# Supplementary Note: Sequential mutations in an 80-residue minibinder against an actinomycetotal HIT domain-containing protein

The target is a HIT domain-containing protein from Actinomycetota, a family named for its histidine triad motif. The sequence used here may be one domain of a longer protein.

Target sequence: MSDCLFCRIIEGEIPSKFVYEDETAVAFLDINPWQQGHTLVVPRRHVADALEDPTALAEITPAIGAVGNLLKKKLGASACNILSNAGADSGQEVFHLHVHVLPRYADNPGISNMRGPISDDLDQVHSRITAKR

The binder is a helical minibinder of 80 residues.

Starting design: QRSRSSKERARRRMRRYREIFMELFEGGPSPAERSYYMRQFEYYYRQAAREAGVDPEEADEVIAMVQRRADEAAERQRRR

A model of the two together, with the target as the first chain:
């Protein structure tokens, strides 16, 4: 058994508000939601984040879709943000891969701090990424 | 089920949550994980305490005690 809160939730030791499950994934409500209906979709197997094992993310993609459509149908969400934080500096606080499905409603503003400082022009950024060293 | 039986189940959950979260704190979580675990414990513990009819002040005292123990565990882990 992993020393992980989400593993304990998946195993039923902590009674989260589950809204979906299948063979590879479960989904439950975030108890401190950013938007009404904020849902976490997680793989049953423990993987720290989407960058360390992208196959775990691929396994739960059907669950992400199902949850997003469920929130649109049941809560009247008109759209969803789908995001996963990989690493503490992105805001990841639990190191078990989880995908936020954030329902959006017609009167909801977006996340205001998504835009950060940008200093290099597009050609400079492209050159740095594609450099062979 | 009867109200008394429901309150007994809630009290068992209160004890179980203390156990689970102290195990998590002793597992060496990062500072961000530890903070998140503490917020989760507060949520679940208070919910169970309300269902058990436990005085909110008493629940707050246990939460403070768990916070102190979590801080102590973090200090031990930094000294490794």
């Amino acid at each position: 058994m992993s020393d992980c809160l989400f593993c304990r939730i998946i195993e039923g030791e902590i009674p989260s508000k589950f809204v979906y499950e299948d063979e590879t994934a479960v989904a439950f409500l975030d108890i401190n939601p950013w938007q009404q209906g904020h849902t976490l979709v997680v793989p049953r197997r423990h993987v720290a984040d989407a960058l360390e094992d992208p196959t775990a993310l691929a396994e739960i993609t059907p669950a992400i879709g199902a949850v997003g459509n469920l929130l649109k149908k049941k809560l009247g969400a008109s759209a969803c943000n789908i995001l996963s934080n990989a690493g503490a500096d992105s805001g990841q606080e639990v190191f078990h891969l989880h995908v936020h499905v954030l329902p959006r409603y017609a009167d909801n503003p977006g996340i205001s701090n998504m835009r950060g400082p940008i200093s290099d022009d597009l050609d400079q950024v492209h050159s740095r990424i594609t450099a062979k060293r | 089920q009867r109200s008394r039986s429901s309150k007994e189940r809630a009290r068992r959950r209160m004890r179980r949550y203390r156990e689970i979260f102290m195990e998590l704190f002793e597992g060496g979580p990062s500072p961000a994980e530890r903070s998140y675990y503490m917020r989760q414990f507060e949520y679940y513990y208070r919910q169970a305490a309300r269902e058990a009819g436990v005085d909110p002040e008493e629940a707050d005292e246990v939460i403070a005690m768990v916070q102190r123990r979590a801080d102590e565990a973090a200090e031990r882990q930094r000294r490794r």

Every structure and every outcome below is computed; the verdicts on binding reflect how good the interface is predicted to be, and no experiment stands behind them.

In the starting model, two binder helices cover the target's N-terminal segment, the loop around Glu13 to Lys17, the Ile31 region and the stretch from Gln92 to Phe95. Helix 1 of the binder contributes Ile20, which sits against target Arg8, Glu13 and Ile14; Phe21, against Leu5 and Ile14; and Leu24, against Asp3, Cys4 and Leu5. Binder Arg16 and Glu23 form salt bridges with target Glu13 and Arg8. On helix 2, binder Tyr36 contacts Leu5, Phe6, Glu93 and Val94, Glu33 hydrogen-bonds along the Glu93 to Phe95 stretch, and Arg39 pairs with Glu93. Binder Gln40, Tyr43 and Tyr44 lie toward Ile31 and the Ile14 to Ser16 loop.

Each mutant is compared with the running best, which is replaced only when a mutant is predicted to improve on it.

## 1. Glu33Asn

The Glu33Asn form of the binder is predicted to grip the target less tightly, so the starting design remains the running best. Glu33, on helix 2, pairs backbone to backbone with target Glu93, while its side chain hydrogen-bonds to the backbone of Phe95 and rests on that ring. Asn33 keeps only a packing contact with Glu93. Binder Tyr37 and Tyr44 gain hydrogen bonds to the backbone of Leu5 and Pro15, but these do not appear to compensate. A likely reason is that the shorter, uncharged side chain no longer reaches Phe95.

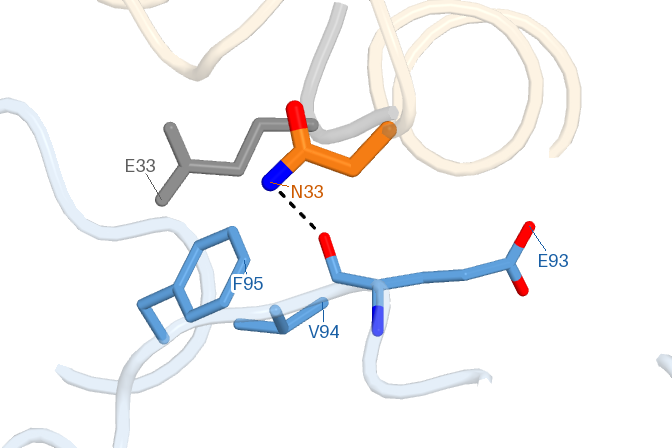
Close-up of Glu33Asn with target residues Glu93, Val94 and Phe95; the old side chain is gray, the new one orange and the target's residues blue. Here and below, any dashes link polar atoms that lie close in one sampled model; the discussion ignores those that don't recur across predictions.

## 2. Tyr37Val

Once Tyr37Val is introduced, the predicted interaction between this binder and the target persists essentially unaltered, and the starting design is retained. Residue 37 sits on helix 2 facing target Leu5, and Val37 still packs there. Nearby, the Glu33 side chain loses its contacts with Phe95 and touches Val94 instead, while Tyr44 exchanges Ile14 for Ile31. The preserved nonpolar contact with Leu5 probably accounts for much of the tolerance.

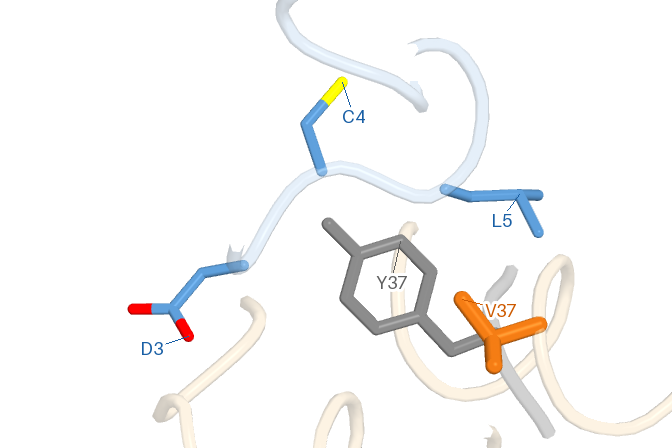
Close-up of Tyr37Val with target residues Asp3, Cys4 and Leu5.

## 3. Gln1Gly

Bottom line on Gln1Gly: predicted binding is about the same, and the running best does not change. Residue 1 lies in the loose N-terminal stretch of the binder and has no lasting contact with the target as either glutamine or glycine. With nothing at the interface to gain or lose, a neutral result is what one would expect.

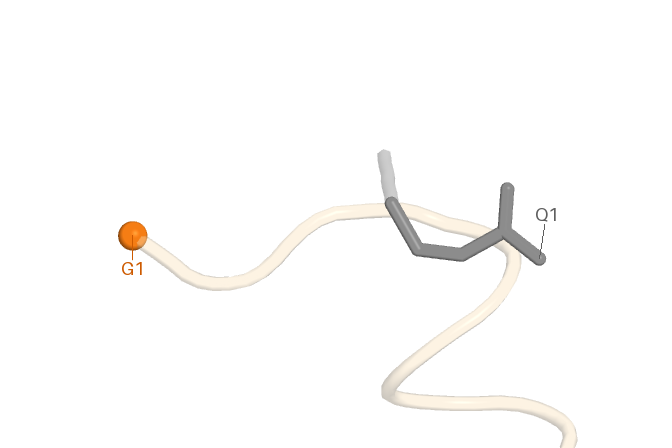
Close-up of Gln1Gly, with the old binder laid onto the new pose and no target residue close enough to be drawn.

## 4. Gln40Tyr

Note: Gln40Tyr is expected to strengthen the complex with the target, and this mutant becomes the running best. Gln40, on helix 2, packs against target Leu5 and Ile31. Tyr40 keeps both contacts, adds Ile9 and Ile14, and hydrogen-bonds to Ser16 and to the backbone of Pro15. Binder Tyr44 gives up its own contacts with Ile14 and Ser16, so Tyr40 takes over part of that role. The gain plausibly comes from a large aromatic ring filling a nonpolar pocket while its hydroxyl satisfies the polar edge.

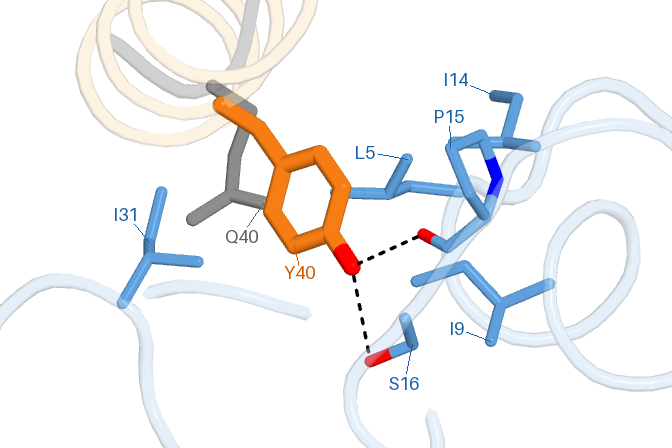
Close-up of Gln40Tyr with target residues Leu5, Ile9, Ile14, Pro15, Ser16 and Ile31.

## 5. Ala32Ser

Binding to the target is what is examined for the Ala32Ser variant, and the predicted result is near parity with the running best, which stays in place. Ala32 opens helix 2 beside target Glu93. Ser32 keeps that contact and adds a side-chain hydrogen bond to the Glu93 backbone. The extra bond brings no visible benefit, perhaps because a small polar group exchanges water for the target at little net profit.

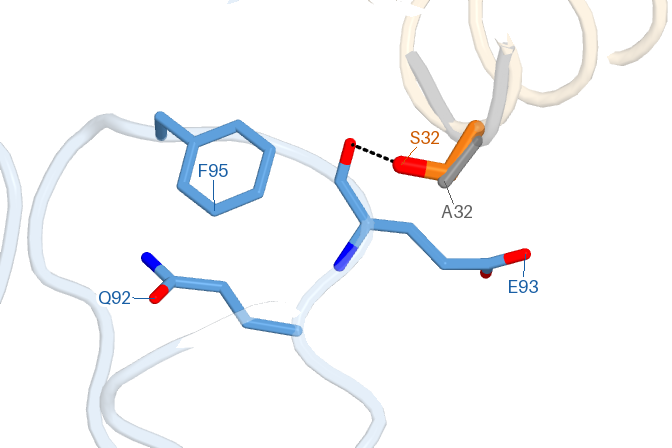
Close-up of Ala32Ser with target residues Gln92, Glu93 and Phe95.

## 6. Tyr44Val

The Tyr44Val form of the binder is predicted to grip the target more tightly, and it is carried forward as the running best, with Tyr40 still in place. Since the arrival of Tyr40, binder Tyr44 has been left with packing on Pro15 alone. Val44 makes that same contact with a much smaller side chain. Elsewhere, binder Tyr17 gains packing on Ile14 and Tyr37 loses a hydrogen bond to the Asp3 backbone. One reading is that a compact nonpolar residue suits Pro15 better than a bulky phenol with no polar partner, although the contacts alone explain the gain only in part.

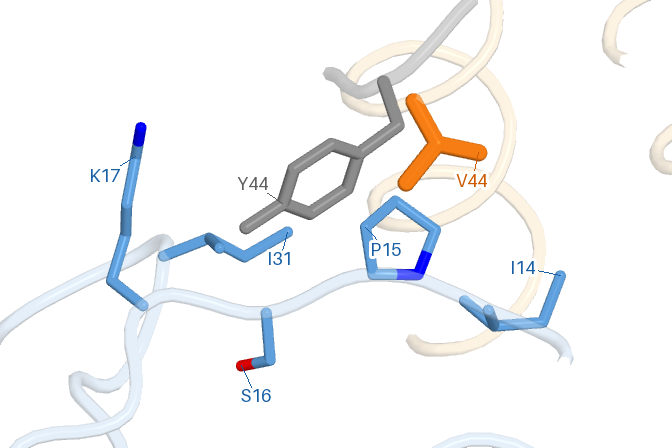
Close-up of Tyr44Val with target residues Ile14, Pro15, Ser16, Lys17 and Ile31.

## 7. Tyr43His

Once Tyr43His is introduced, the interaction between this binder and the target is predicted to persist with little change, so the running best stands. Residue 43 is on helix 2, where tyrosine packs on target Ile31. His43 maintains that contact with a smaller, more polar ring. A single contact, kept in both versions, fits the neutral outcome.

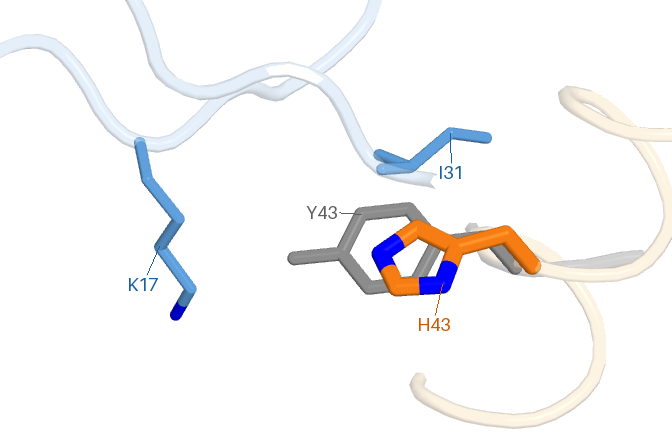
Close-up of Tyr43His with target residues Lys17 and Ile31.

## 8. Ala32Val

Bottom line on Ala32Val: predicted binding is much as before, and alanine remains in the running best. Val32 still touches target Glu93 and extends to Phe95. As with serine at this position, the added contact does not register as a gain. The site seems to accept small side chains without rewarding them.

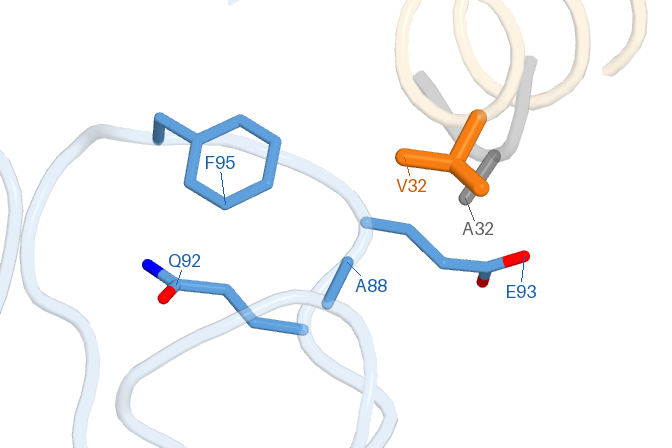
Close-up of Ala32Val with target residues Ala88, Gln92, Glu93 and Phe95.

## 9. Arg13Met

Note: Arg13Met is expected to leave the complex with the target about as it was, and the running best is kept. Residue 13 lies on helix 1, before the part of the helix that meets the target, and neither side chain makes a steady contact. Removing a positive charge here appears to cost nothing at the interface.

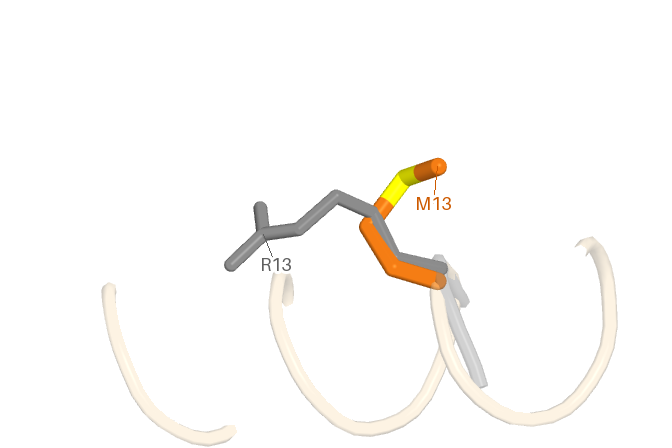
Close-up of Arg13Met, with no target residue close enough to be drawn.

## 10. Ala49Gly

Binding to the target is what is examined for the Ala49Gly variant, and the predicted result is rough parity with the running best, which is unchanged. Residue 49 is on helix 2, beyond the residues that touch the target. Glycine generally makes a helix more flexible, but no effect on the interface is seen, and no contact is altered.

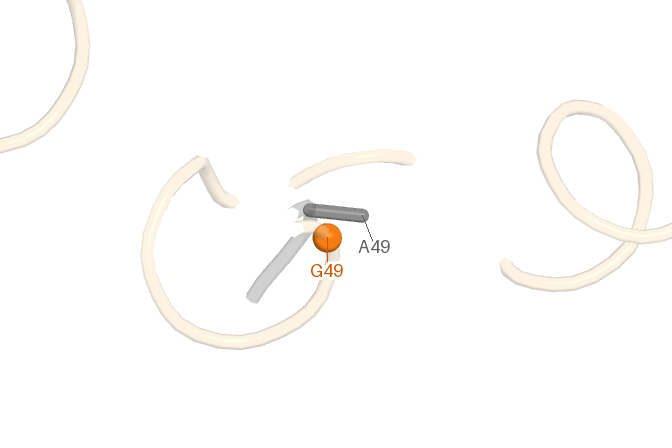
Close-up of Ala49Gly, with no target residue close enough to be drawn.

## 11. Ala59Val

The Ala59Val form of the binder is predicted to grip the target about as tightly as before, and the running best holds. Residue 59 belongs to helix 3, which stays away from the target. The only recorded difference is that binder Glu23 now comes close to target Asp3, a pairing of like charges that would be mildly unfavorable. It does not shift the overall prediction.

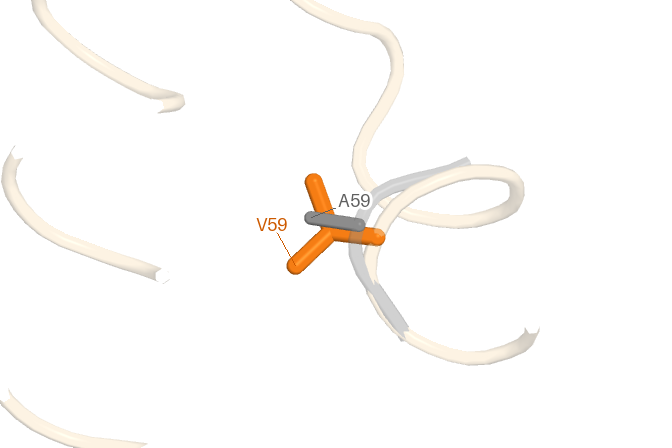
Close-up of Ala59Val, with no target residue close enough to be drawn.

## 12. Ser30Pro

Once Ser30Pro is introduced, the predicted interaction between this binder and the target continues at a similar strength, and serine is retained. Residue 30 is in the loop leading into helix 2, where serine only brushes target Phe95. Pro30 packs on that ring more fully. Tyr37 also gains a hydrogen bond to the Asp3 backbone, while Tyr17 loses Ile14. These gains and losses may roughly cancel.

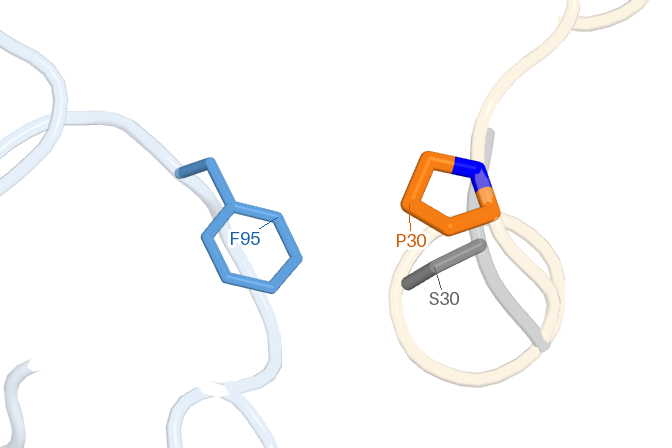
Close-up of Ser30Pro with target residue Phe95.

## 13. Arg11Ala

Bottom line on Arg11Ala: predicted binding is hardly affected, and the running best carries on. Arg11 sits early in helix 1 without a steady target contact, and Ala11 has none either. The loss of a long charged side chain at a position remote from the interface is, unsurprisingly, neutral.

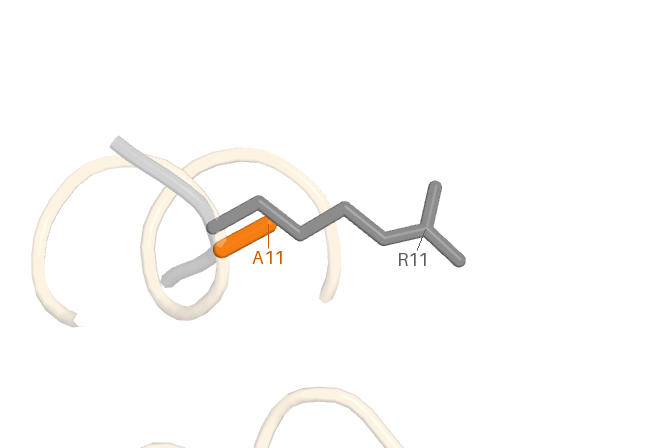
Close-up of Arg11Ala, with no target residue close enough to be drawn.

## 14. Ser30Asp

Note: Ser30Asp is expected to leave the complex with the target nearly unchanged, so serine again stays. Asp30, like proline, packs on target Phe95. Around it, Tyr37 gains a hydrogen bond to the Leu5 backbone, but Ala32 loses Glu93, Tyr17 loses Ile14, and the backbone pairing between binder Glu33 and target Glu93 disappears. That so much rearrangement leaves the prediction level is not fully explained by the contacts.

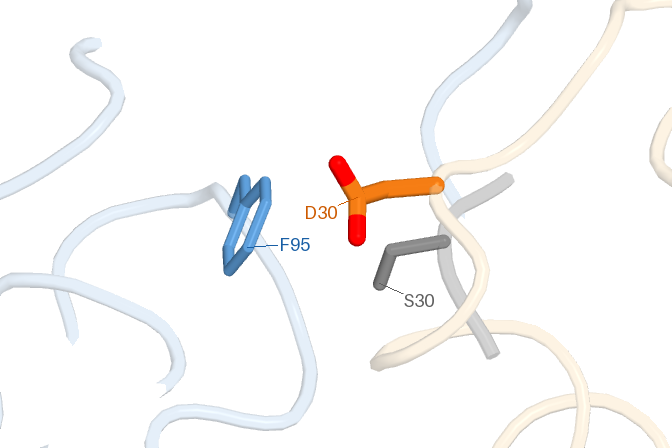
Close-up of Ser30Asp with target residue Phe95.

## 15. Tyr37Ile

Binding to the target is what is examined for the Tyr37Ile variant, and the predicted result is close to parity with the running best, which keeps tyrosine. Ile37 packs on target Leu5, just as tyrosine does. Binder Glu33 shifts from Phe95 toward Glu93 and Val94, and Tyr17 loses Ile14. As with valine, a nonpolar side chain against Leu5 seems sufficient.

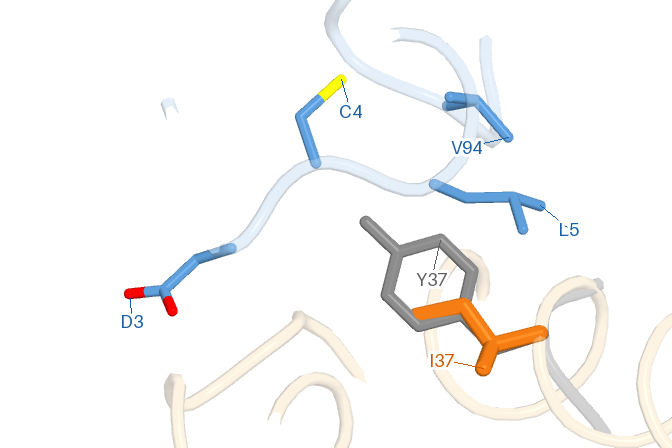
Close-up of Tyr37Ile with target residues Asp3, Cys4, Leu5 and Val94.

## 16. Ile20Tyr

The Ile20Tyr form of the binder is predicted to grip the target less tightly, and the running best keeps isoleucine. Ile20, near the middle of helix 1, packs against target Arg8, Glu13 and Ile14 at once. Tyr20 retains only Ile14. The larger, more rigid ring probably fits this crowded spot poorly, in contrast to the tyrosine welcomed at position 40.

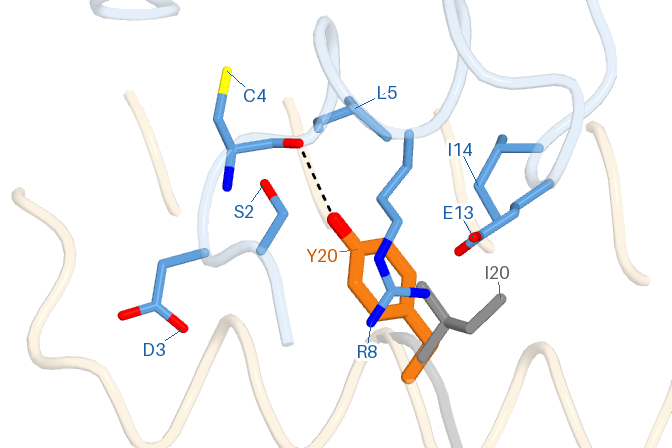
Close-up of Ile20Tyr with target residues Ser2, Asp3, Cys4, Leu5, Arg8, Glu13 and Ile14.

## 17. Arg39Met

Once Arg39Met is introduced, the interaction between this binder and the target is predicted to hold at about the same level, and arginine remains. Arg39, on helix 2, forms a salt bridge with target Glu93. Met39 gives that up and packs on Ile31 and Asn32 instead. The new nonpolar contacts may offset the lost charge pairing.

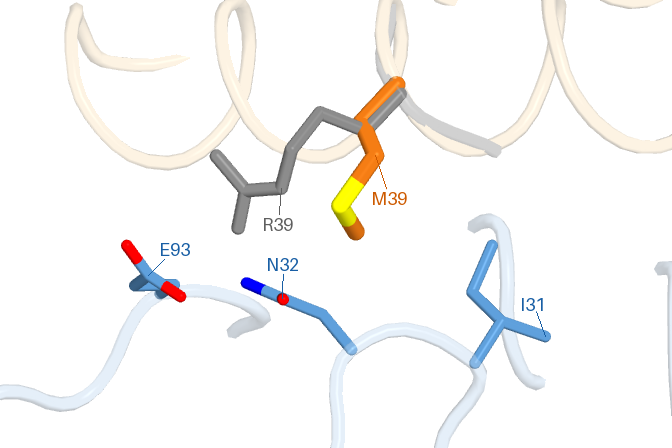
Close-up of Arg39Met with target residues Ile31, Asn32 and Glu93.

## 18. Tyr37Gln

Bottom line on Tyr37Gln: predicted binding is again about equal, and the running best is not replaced. Gln37 makes only slight contact with target Asp3 and Leu5, less than tyrosine, valine or isoleucine. Glu33 once more moves from Phe95 to Glu93 and Val94. Since even a polar residue is tolerated, the side chain at position 37 probably contributes little, and the Leu5 contact credited earlier looks dispensable.

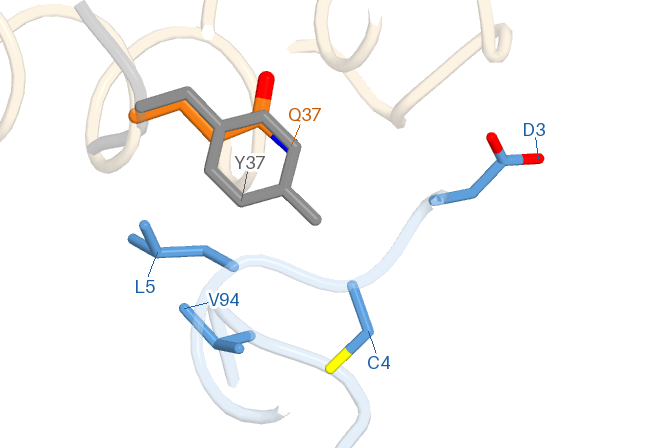
Close-up of Tyr37Gln with target residues Asp3, Cys4, Leu5 and Val94.

## Final design and what this target wants

The overall best is the starting design carrying Gln40Tyr + Tyr44Val, predicted to be far better than the start.

Final design: QRSRSSKERARRRMRRYREIFMELFEGGPSPAERSYYMRYFEYVYRQAAREAGVDPEEADEVIAMVQRRADEAAERQRRR

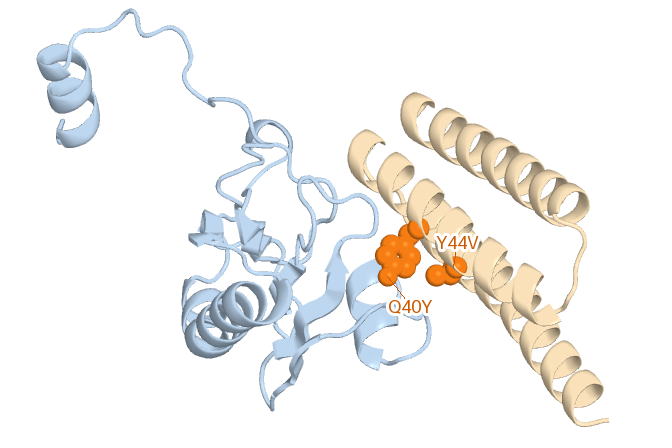
The whole final complex, with the target in pale blue, the binder in pale orange and the side chains that differ from the start as orange spheres.

The predictions favor a nonpolar helical face set against target Leu5, Ile9, Ile14 and Ile31. Position 40 is the clearest opportunity: it rewards a large aromatic side chain that can also hydrogen-bond at Pro15 and Ser16. Beside it, position 44 favors a compact nonpolar residue on Pro15, at least once Tyr40 is present; the swap was not tried without it.

Position 20 calls for a branched aliphatic side chain touching Arg8, Glu13 and Ile14, and tyrosine is best avoided there. Position 33 favors glutamate over asparagine. Which of its contacts matters most is unclear, since some of them vanish in mutants predicted to bind equally well. Phe21, Leu24 and Tyr36 also line the interface, but no substitution tests them.

Positions 30, 32, 37, 39 and 43 tolerate the changes tried, so an added hydrogen bond or packing contact there should not be assumed to help. Positions 1, 11, 13, 49 and 59, away from the target, appear free to serve other needs such as folding or solubility.